# Nanobody mutations against a Roadblock/LC7/MglB family protein

The target was a regulator of Ras-like GTPase activity (Roadblock/LC7/MglB family) from Pseudomonadota.

Target sequence: MTVSHGLSKTATALAQREARKLVDELNGVTAAVIATIDGFSVASAVTGDVDPARVAAMASSIVAISEVVSEEARLGRQKSVIVQTESGFAVFCSVYRRDVELVINVIARDSAVLALVSYRTAQLARTLADASPFHA

Starting nanobody, numbered sequentially along the chain: EVQLVESGGGLVQPGGSLRLSCAASGRTDGILIMGWFRQAPGQEREFVALILVEEDVADYSDSAKGRFTISRDNAKNTVYLQMNSLKPEDTGVYFCAAREFGPGPKTYWGQGTQVTVSS

The predicted pose of the binder on its target:
């Protein structure tokens, strides 16, 4: 069964371009994967041994868990999740759109600067939120 | 601030062709998507075509697919809509749009150019 991710060609191309820029421009970033919350990859850029499809498939669970935390703690709508590990970190940032909800997933080694990666990931989320072809 | 000026509209017979132009001026650095919308009298403005500014990637409405082509002159801040096989249903005011991205996203609109398809 073919499942459409529902994103327009222009939004998909923009997502791919911006994912590539994150990996190319940010020291230590090894993957940027943009996926629907249903787990389908829309765009990805990878320099390491990272499977974009697996990262995409986990986006739904990550968002669901973070929403529960936000609701329980009365923190408002969740925006991002940061997973810090011994050798690096991952940033998961939600993209709220009228057509298709997305999650940006950025994987980085410990040589990367978390604050910079988080900032750039949030900027991308805003750009993609605004890129709907039906917005006018 | 971005200004958009459309041109190329007019009266054409069914089956004819028109090419619309949209020249963008001002601070265009943040514009990543441009496109065309149209509005018939008494109707809401509807999507026709979009193009990604730096790439030759475009989206079309169902009514435009196969008949209309959006393009951009990379050397100019100008977007075109080539409209072929025009039908009376294509009659309306055609607006150019540009989408600025950033902390406060904006959509800029031109004044519109009239397209009339009639015998």
């Amino acid at each position: 069964m073919t499942v459409s991710h529902g994103l327009s060609k222009t939004a998909t191309a923009l997502a791919q371009r911006e994912a590539r820029k994150l990996v190319d421009e940010l020291n230590g970033v090894t993957a940027a994967v943009i996926a629907t919350i249903d787990g389908f990859s829309v765009a990805s850029a990878v320099t390491g041994d990272v499977d974009p499809a697996r990262v995409a498939a986990m986006a739904s669970s990550i968002v669901a868990i973070s929403e529960v935390v936000s609701e329980e703690a009365r923190l408002g709508r969740q925006k991002s999740v940061i997973v810090q590990t011994e050798s690096g970190f991952a940033v998961f940032c939600s993209v709220y759109r009228r057509d298709v909800e997305l999650v940006i997933n950025v994987i980085a080694r410990d040589s990367a600067v978390l604050a910079l990666v988080s900032y750039r990931t949030a900027q991308l989320a805003r750009t993609l939120a605004d890129a709907s072809p039906f917005h006018a | 601030e971005v200004q958009l000026v459309e041109s190329g509209g007019g009266l054409v017979q069914p089956g004819g062709s028109l090419r619309l132009s949209c020249a963008a001026s001002g601070r265009t650095d943040g514009i990543l998507i441009m496109g065309w919308f149209r509005q018939a009298p008494g109707q809401e403005r509807e999507f026709v075509a979009l193009i990604l500014v730096e790439e030759d990637v475009a989206d079309y409405s169902d009514s435009a697919k196969g008949r209309f082509t959006i393009s951009r002159d990379n050397a100019k801040n100008t977007v075109y809509l080539q409209m072929n096989s025009l039908k009376p249903e294509d009659t309306g005011v055609y607006f150019c749009a540009a989408r600025e991205f950033g902390p406060g996203p904006k959509t800029y609109w031109g004044q519109g150019t009239q397209v009339t398809v009639s015998s």

All structures and effects on binding were predicted by computation, and none was measured.

1. The first mutant carried D56G, at a CDR2 aspartate with no stable target contact. The mutation appeared to impair predicted binding relative to the starting nanobody, which remained the reference. The glycine made no stable contact either, and binder P105 in CDR3 lost its packing against target D130. Glycine may have loosened CDR2, but the local contacts did not explain the result.

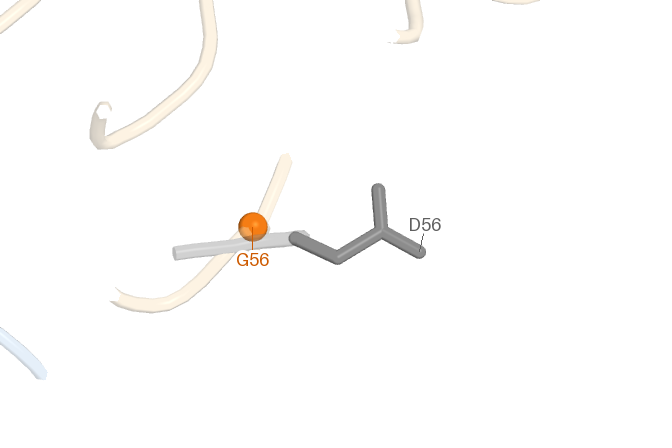
Binder D56G, with the old side chain gray and the new one orange; target residues, blue in close-ups, are too distant to be drawn here. Only one of the repeated predictions is pictured each time, with dashes for its possible hydrogen bonds; some don't hold up in repeat predictions, and the text doesn't count them.

2. L50F+E55G+V57S+P105E changed CDR2 and CDR3. Binder L50 had rested on target P133, V57 on target K9, T10 and A13, and P105 on target D130, while E55 had grazed target A13 and R17. With these mutations, the binder was predicted to hold the target far less firmly. It could not be placed reliably. Losing the valine's nonpolar surface may have contributed, but no mutation was isolated.

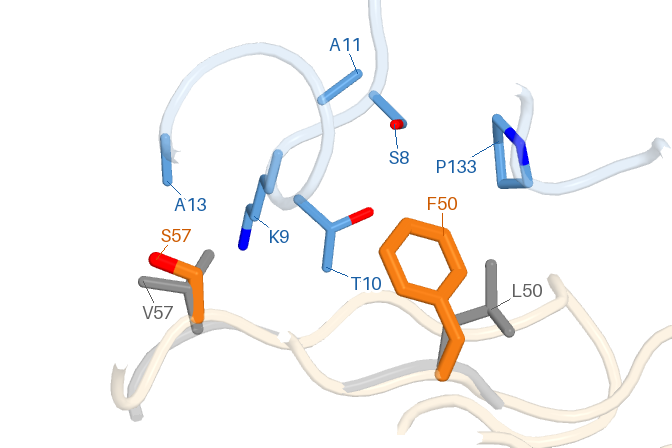
L50F and V57S overlaid on the reference pose, near target K9, T10, A13 and P133.

3. In I33L+L50V+E55L+D59E, the best-connected residue replaced was D59 in CDR2, which had hydrogen-bonded to target S8 and T10 and to the backbone of K9 and T10. Binder I33 in CDR1 had touched target A131, L50 target P133, and E55, faintly, target A13 and R17. The set amounted to a large downgrade in predicted binding. No dependable complex emerged. The longer acid at 59 may have misaligned the hydrogen bonds, though the other mutations could also have been responsible.

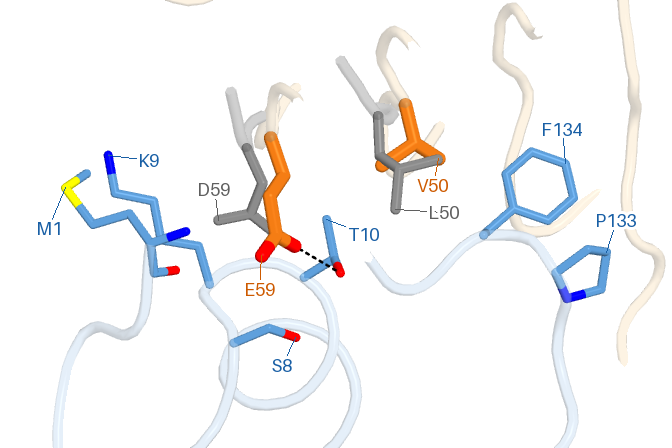
D59E and L50V, with target S8, K9, T10, P133 and F134.

4. L52Y+E55Q+A58G+D59N lay wholly in CDR2. Binder L52 had sat against target T10, A13 and L14, D59 had bonded to target S8 through T10, and E55 and A58 had made only glancing contact. In the predictions, the combination appeared to compromise binding severely. The binder's position was uncertain. Crowding by the tyrosine and loss of charge at 59 were both plausible causes.

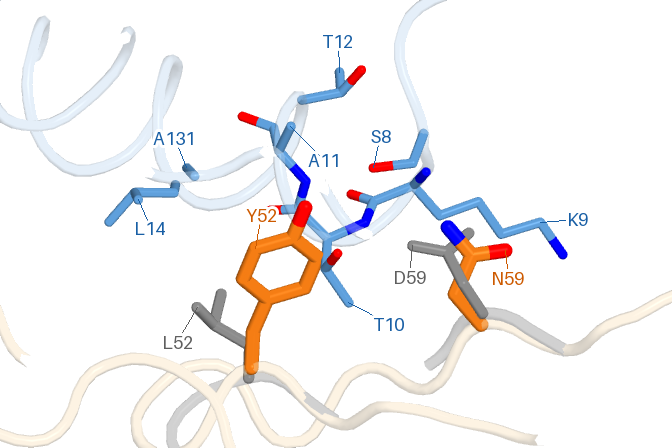
D59N and L52Y overlaid on the reference pose, near target S8, K9, T10 and L14.

5. G102V added a side chain at a CDR3 glycine that had no lasting target contact. Against the reference, the mutant roughly tied on predicted affinity, and it was not kept. The valine packed against target Q123, while binder R99 lost its salt bridge to target D130. The gain and the loss may have offset each other.

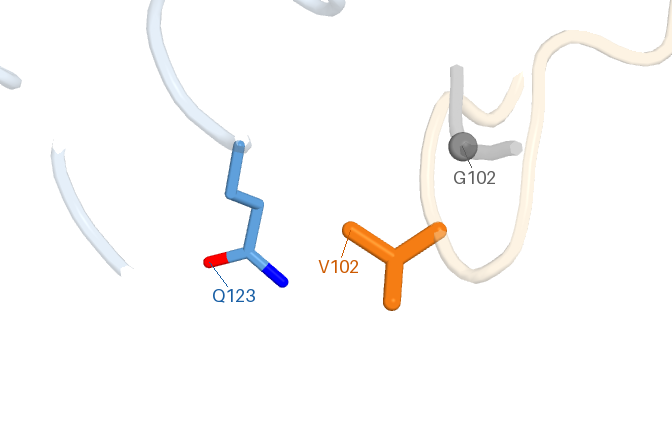
G102V beside target Q123.

6. V57M replaced the CDR2 valine that lay against K9, T10 and A13 on a target helix. It appeared to impair predicted binding greatly. No reliable binding mode was found. Because the mutation was made alone, the result suggested that this spot suited a compact, branched side chain better than a long, flexible one.

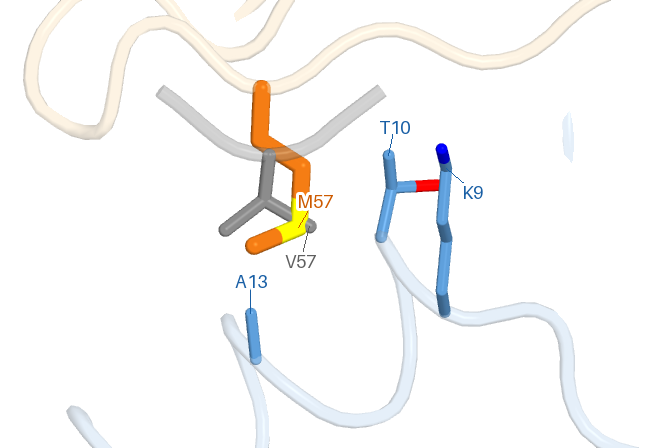
V57M, with target K9, T10 and A13.

7. L50W+L52E+E54D+F101L involved CDR2 and CDR3. Binder L50 had contacted target P133, L52 target T10, A13 and L14, and F101 target T127, D130 and A131, while E54 had just reached target R17. With this set, the modelled binder held the target much less firmly. Its new contacts could not be established. Putting a charge at 52 against a largely nonpolar patch was one likely cost among several.

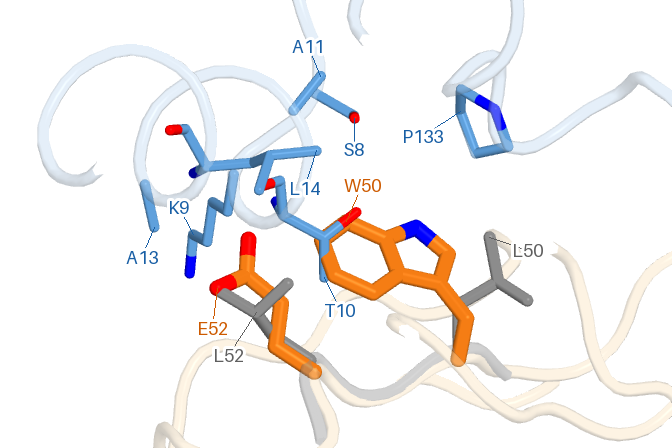
L52E and L50W overlaid on the reference pose, near target T10, A13, L14 and P133.

8. E55H exchanged a CDR2 glutamate that had only brushed target A13 and R17. It counted as a major downgrade in computed binding. The model gave no trustworthy placement. Attraction between the glutamate and target R17 may have mattered, but such light contact did not explain the size of the loss.

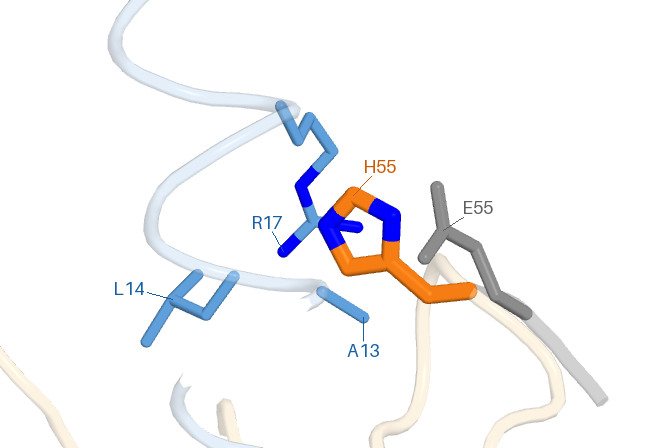
E55H overlaid on the reference pose, near target A13, L14 and R17.

9. L32Y+I51L+L52G+D59E altered two marginal binder residues, L32 in CDR1 (near target L14, R17 and T127) and I51 in CDR2 (near target T10). It also replaced L52, which had lain along the target helix, and the hydrogen-bonding D59. As computed, the mutations appeared to compromise binding heavily. The complex was not confidently predicted. Glycine would have removed the leucine's packing, although its share of the loss was unknown.

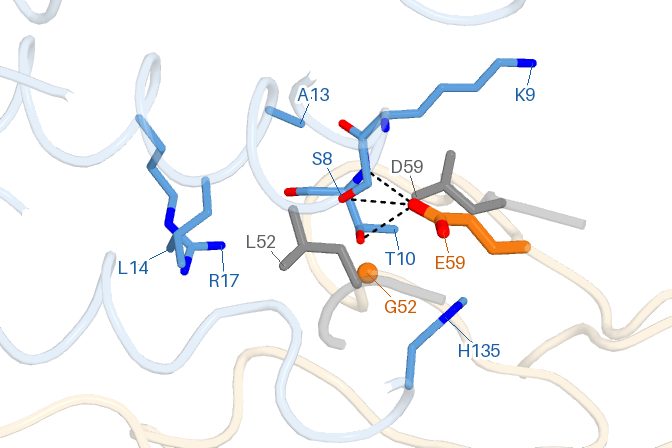
D59E and L52G, with target S8, K9, T10, A13 and L14.

10. I51L was then made alone, at the CDR2 isoleucine that had skimmed target T10. The mutant came out about level with the reference on predicted affinity and was not carried forward. The leucine had no stable target contact, binder E55 gained packing against target R17, and binder L50 lost its contact with target P133. Position 51 seemed to tolerate this swap, which pointed to the other mutations as the source of the loss in mutant 9.

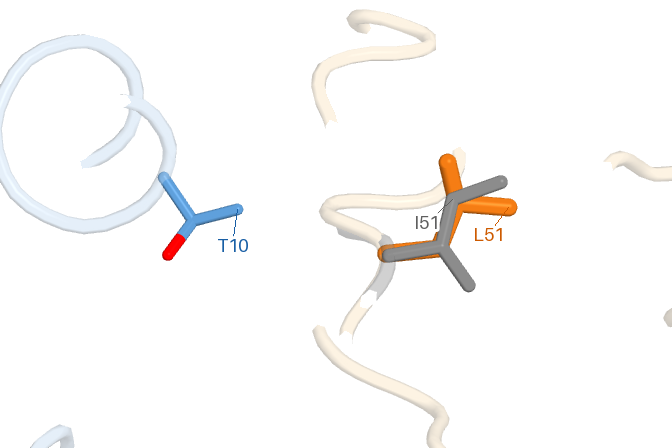
I51L beside target T10.

11. L50Y+L52F+V57L+G102D enlarged three CDR2 side chains and added an acid at the non-contacting G102 in CDR3. Binder L50 had met target P133, and L52 and V57 together had covered target K9, T10, A13 and L14. The set appeared to impair predicted binding sharply. No clear bound arrangement resulted. The added bulk may have overfilled a close-fitting surface, though the aspartate could not be excluded as a cause.

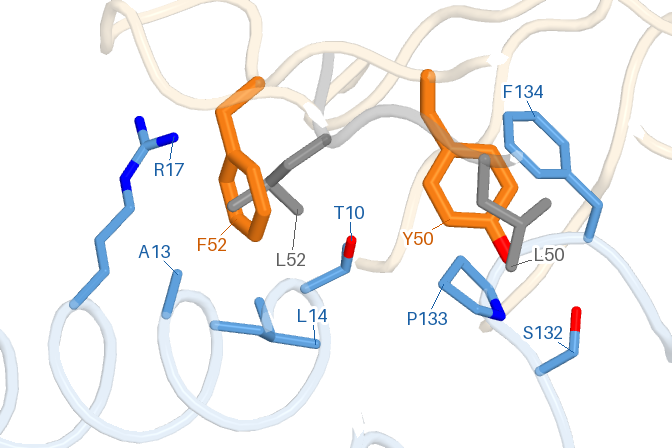
L52F and L50Y, with target T10, A13, L14, P133 and F134.

12. L32I swapped in an isomer of the CDR1 leucine that had lightly touched target L14, R17 and T127. With L32I, the binder was predicted to hold the target more firmly, and this mutant became the reference. The isoleucine made the same light contacts, but binder I33 moved from target A131 to T10, and binder F101 traded target D130 and A131 for E18 and Q123. The benefit was probably indirect, perhaps a reseating of the loops.

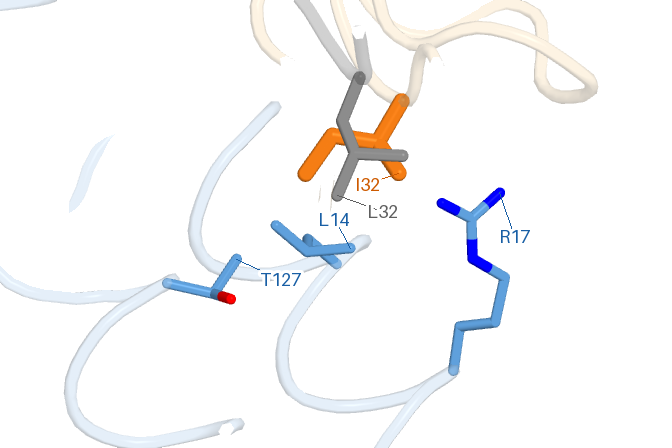
L32I, with target L14, R17 and T127.

13. I32D+I33Y+G102Y+T107D changed CDR1 and CDR3. In the new reference, binder I33 had packed against target T10 and F134, and T107 against target F134. Binder I32 had grazed target L14, R17 and T127, and G102 target Q123 and T127. The combination was a large upgrade in predicted binding and became the reference. Binder D32 and E55 both formed salt bridges to target R17. Y33 packed against target T10, A131 and F134 and hydrogen-bonded to the A131 backbone. Y102 lay against target E18, Q123 and T127, with hydrogen bonds to E18 and T127, while D107 made no stable contact. Binder L50 gained target T10, F101 gained target L14 but left E18 and Q123, and P103 lost a backbone hydrogen bond to target R126. Charge pairing and the tyrosines' ability both to pack and to hydrogen-bond probably outweighed the losses, but no single mutation could be credited.

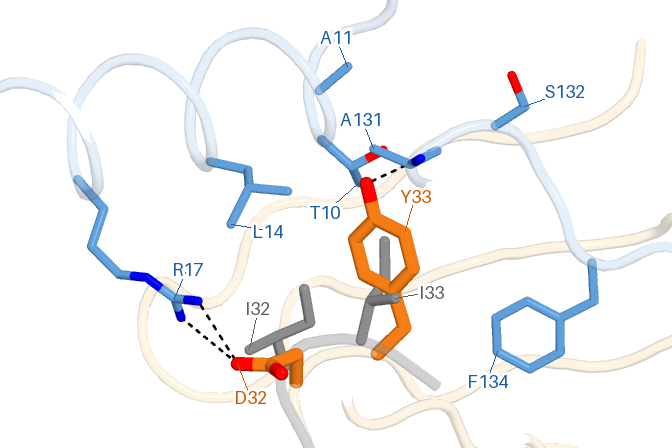
I33Y and I32D, with target T10, L14, R17, A131 and F134.

14. E55R reversed the charge of the CDR2 glutamate now paired with target R17. In the model, it appeared to compromise binding, and the reference was kept. The arginine still packed against target R17, but the salt bridge was gone. Packing probably could not compensate for replacing an attraction with two neighboring positive charges.

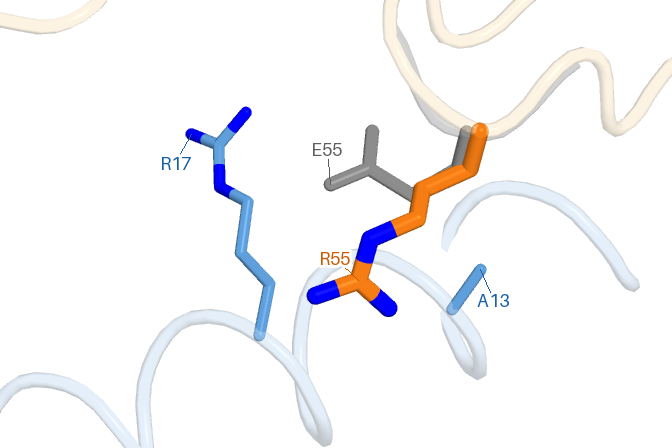
E55R, with target A13 and R17.

15. D59Q replaced the CDR2 aspartate bonded to target S8, T10 and the backbone of K9 and T10. Against the reference, the mutant lost by a wide margin on predicted affinity. The glutamine kept only hydrogen bonding to target T10, and binder L50 and L52 both lost their packing against that residue. The short, charged aspartate had probably capped the start of the target helix, where backbone NH groups are exposed, a role poorly suited to a longer, neutral amide.

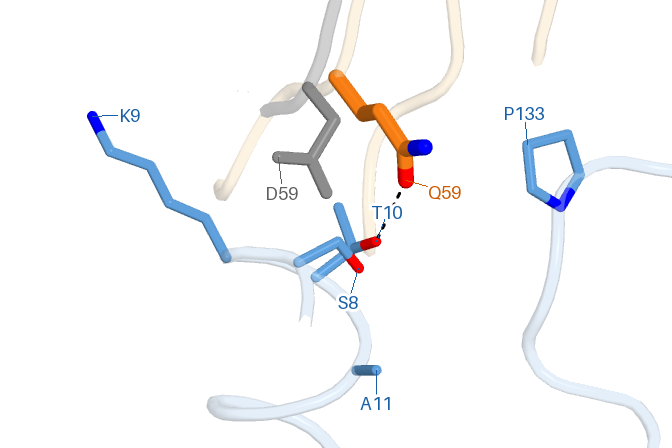
D59Q, with target S8, K9, T10 and A11.

16. D32S+D59N+A97I+F101L spanned all three CDRs. Binder D32 had paired with target R17, and D59 had bonded to target S8 through T10. In CDR3, A97 had touched target F134, and F101 target L14, T127, D130 and A131. With these mutations, the binder was expected to hold the target far less firmly. Its placement was unreliable. Removing two interacting acids may have been costly, but this could not be separated from the CDR3 changes.

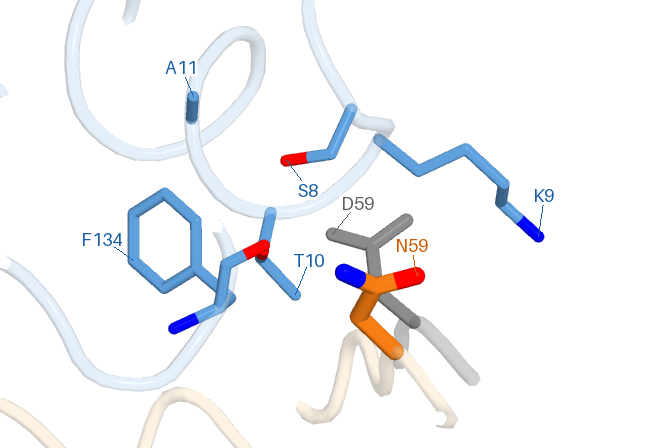
D59N, with target S8, K9, T10 and F134.

17. D32N+L50I+V57G+A97D replaced the CDR1 partner of target R17 and three nonpolar residues. Binder L50 had rested on target T10 and F134, V57 on target K9, T10 and A13, and A97 on target F134. The set was a steep downgrade in predicted binding. No credible complex was obtained. Likely contributors included the lost charge at 32, the missing side chain at 57 and an acid beside the ring of target F134.

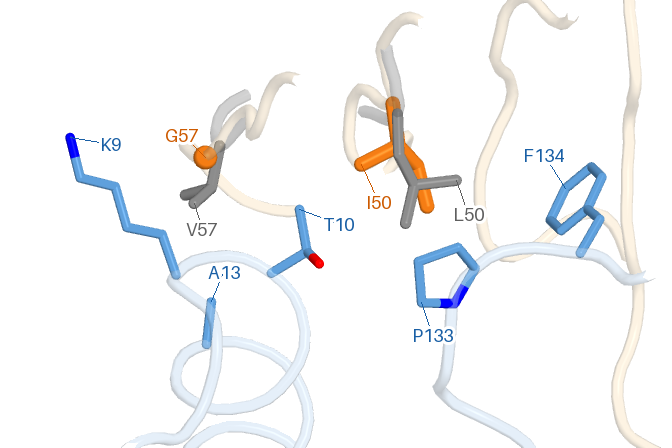
L50I and V57G overlaid on the reference pose, near target K9, T10, A13 and F134.

The best design was mutant 13, which differed from the start by L32D+I33Y+G102Y+T107D. It was predicted to bind far better than the starting nanobody, with a confidently modelled interface.

Final sequence: EVQLVESGGGLVQPGGSLRLSCAASGRTDGIDYMGWFRQAPGQEREFVALILVEEDVADYSDSAKGRFTISRDNAKNTVYLQMNSLKPEDTGVYFCAAREFYPGPKDYWGQGTQVTVSS

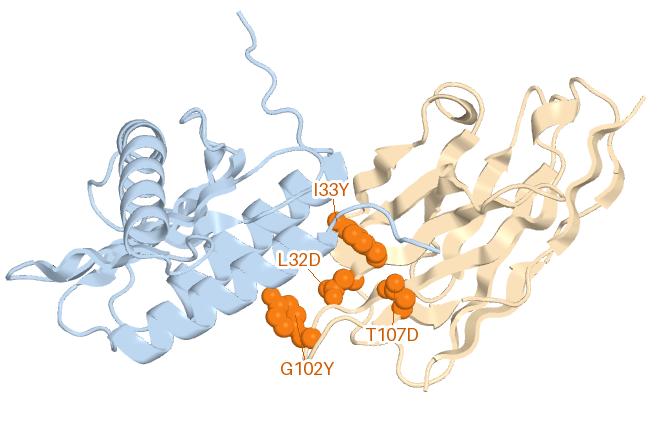
The whole final complex, with the target pale blue, the binder pale orange and the side chains that differ from the start as orange spheres.

Along the target's S8 to E18 stretch, the predictions favored a close fit from CDR2. They favored aspartate at binder 59 for the start of the helix, a compact valine at 57, and leucines at 50 and 52, although those leucines were changed only alongside other mutations. Target R17 was best matched by acids at binder 32 and 55.

Toward the target's C-terminus, the predictions favored aromatic and nonpolar side chains. Tyrosines at binder 33 and 102, introduced as part of one set, joined F101 in bridging this region and the target's K9 to E18 helical segment. Binder R99 hydrogen-bonded to the backbone of target D130 and S132, while binder A97 and framework F37, F47 and W109 received target P133 and F134. The predictions argued against glutamine at binder 59, methionine at 57, histidine or arginine at 55, and glycine at 56. Every mutant that altered binder 50, 52, 57 or 59 was predicted to bind far worse.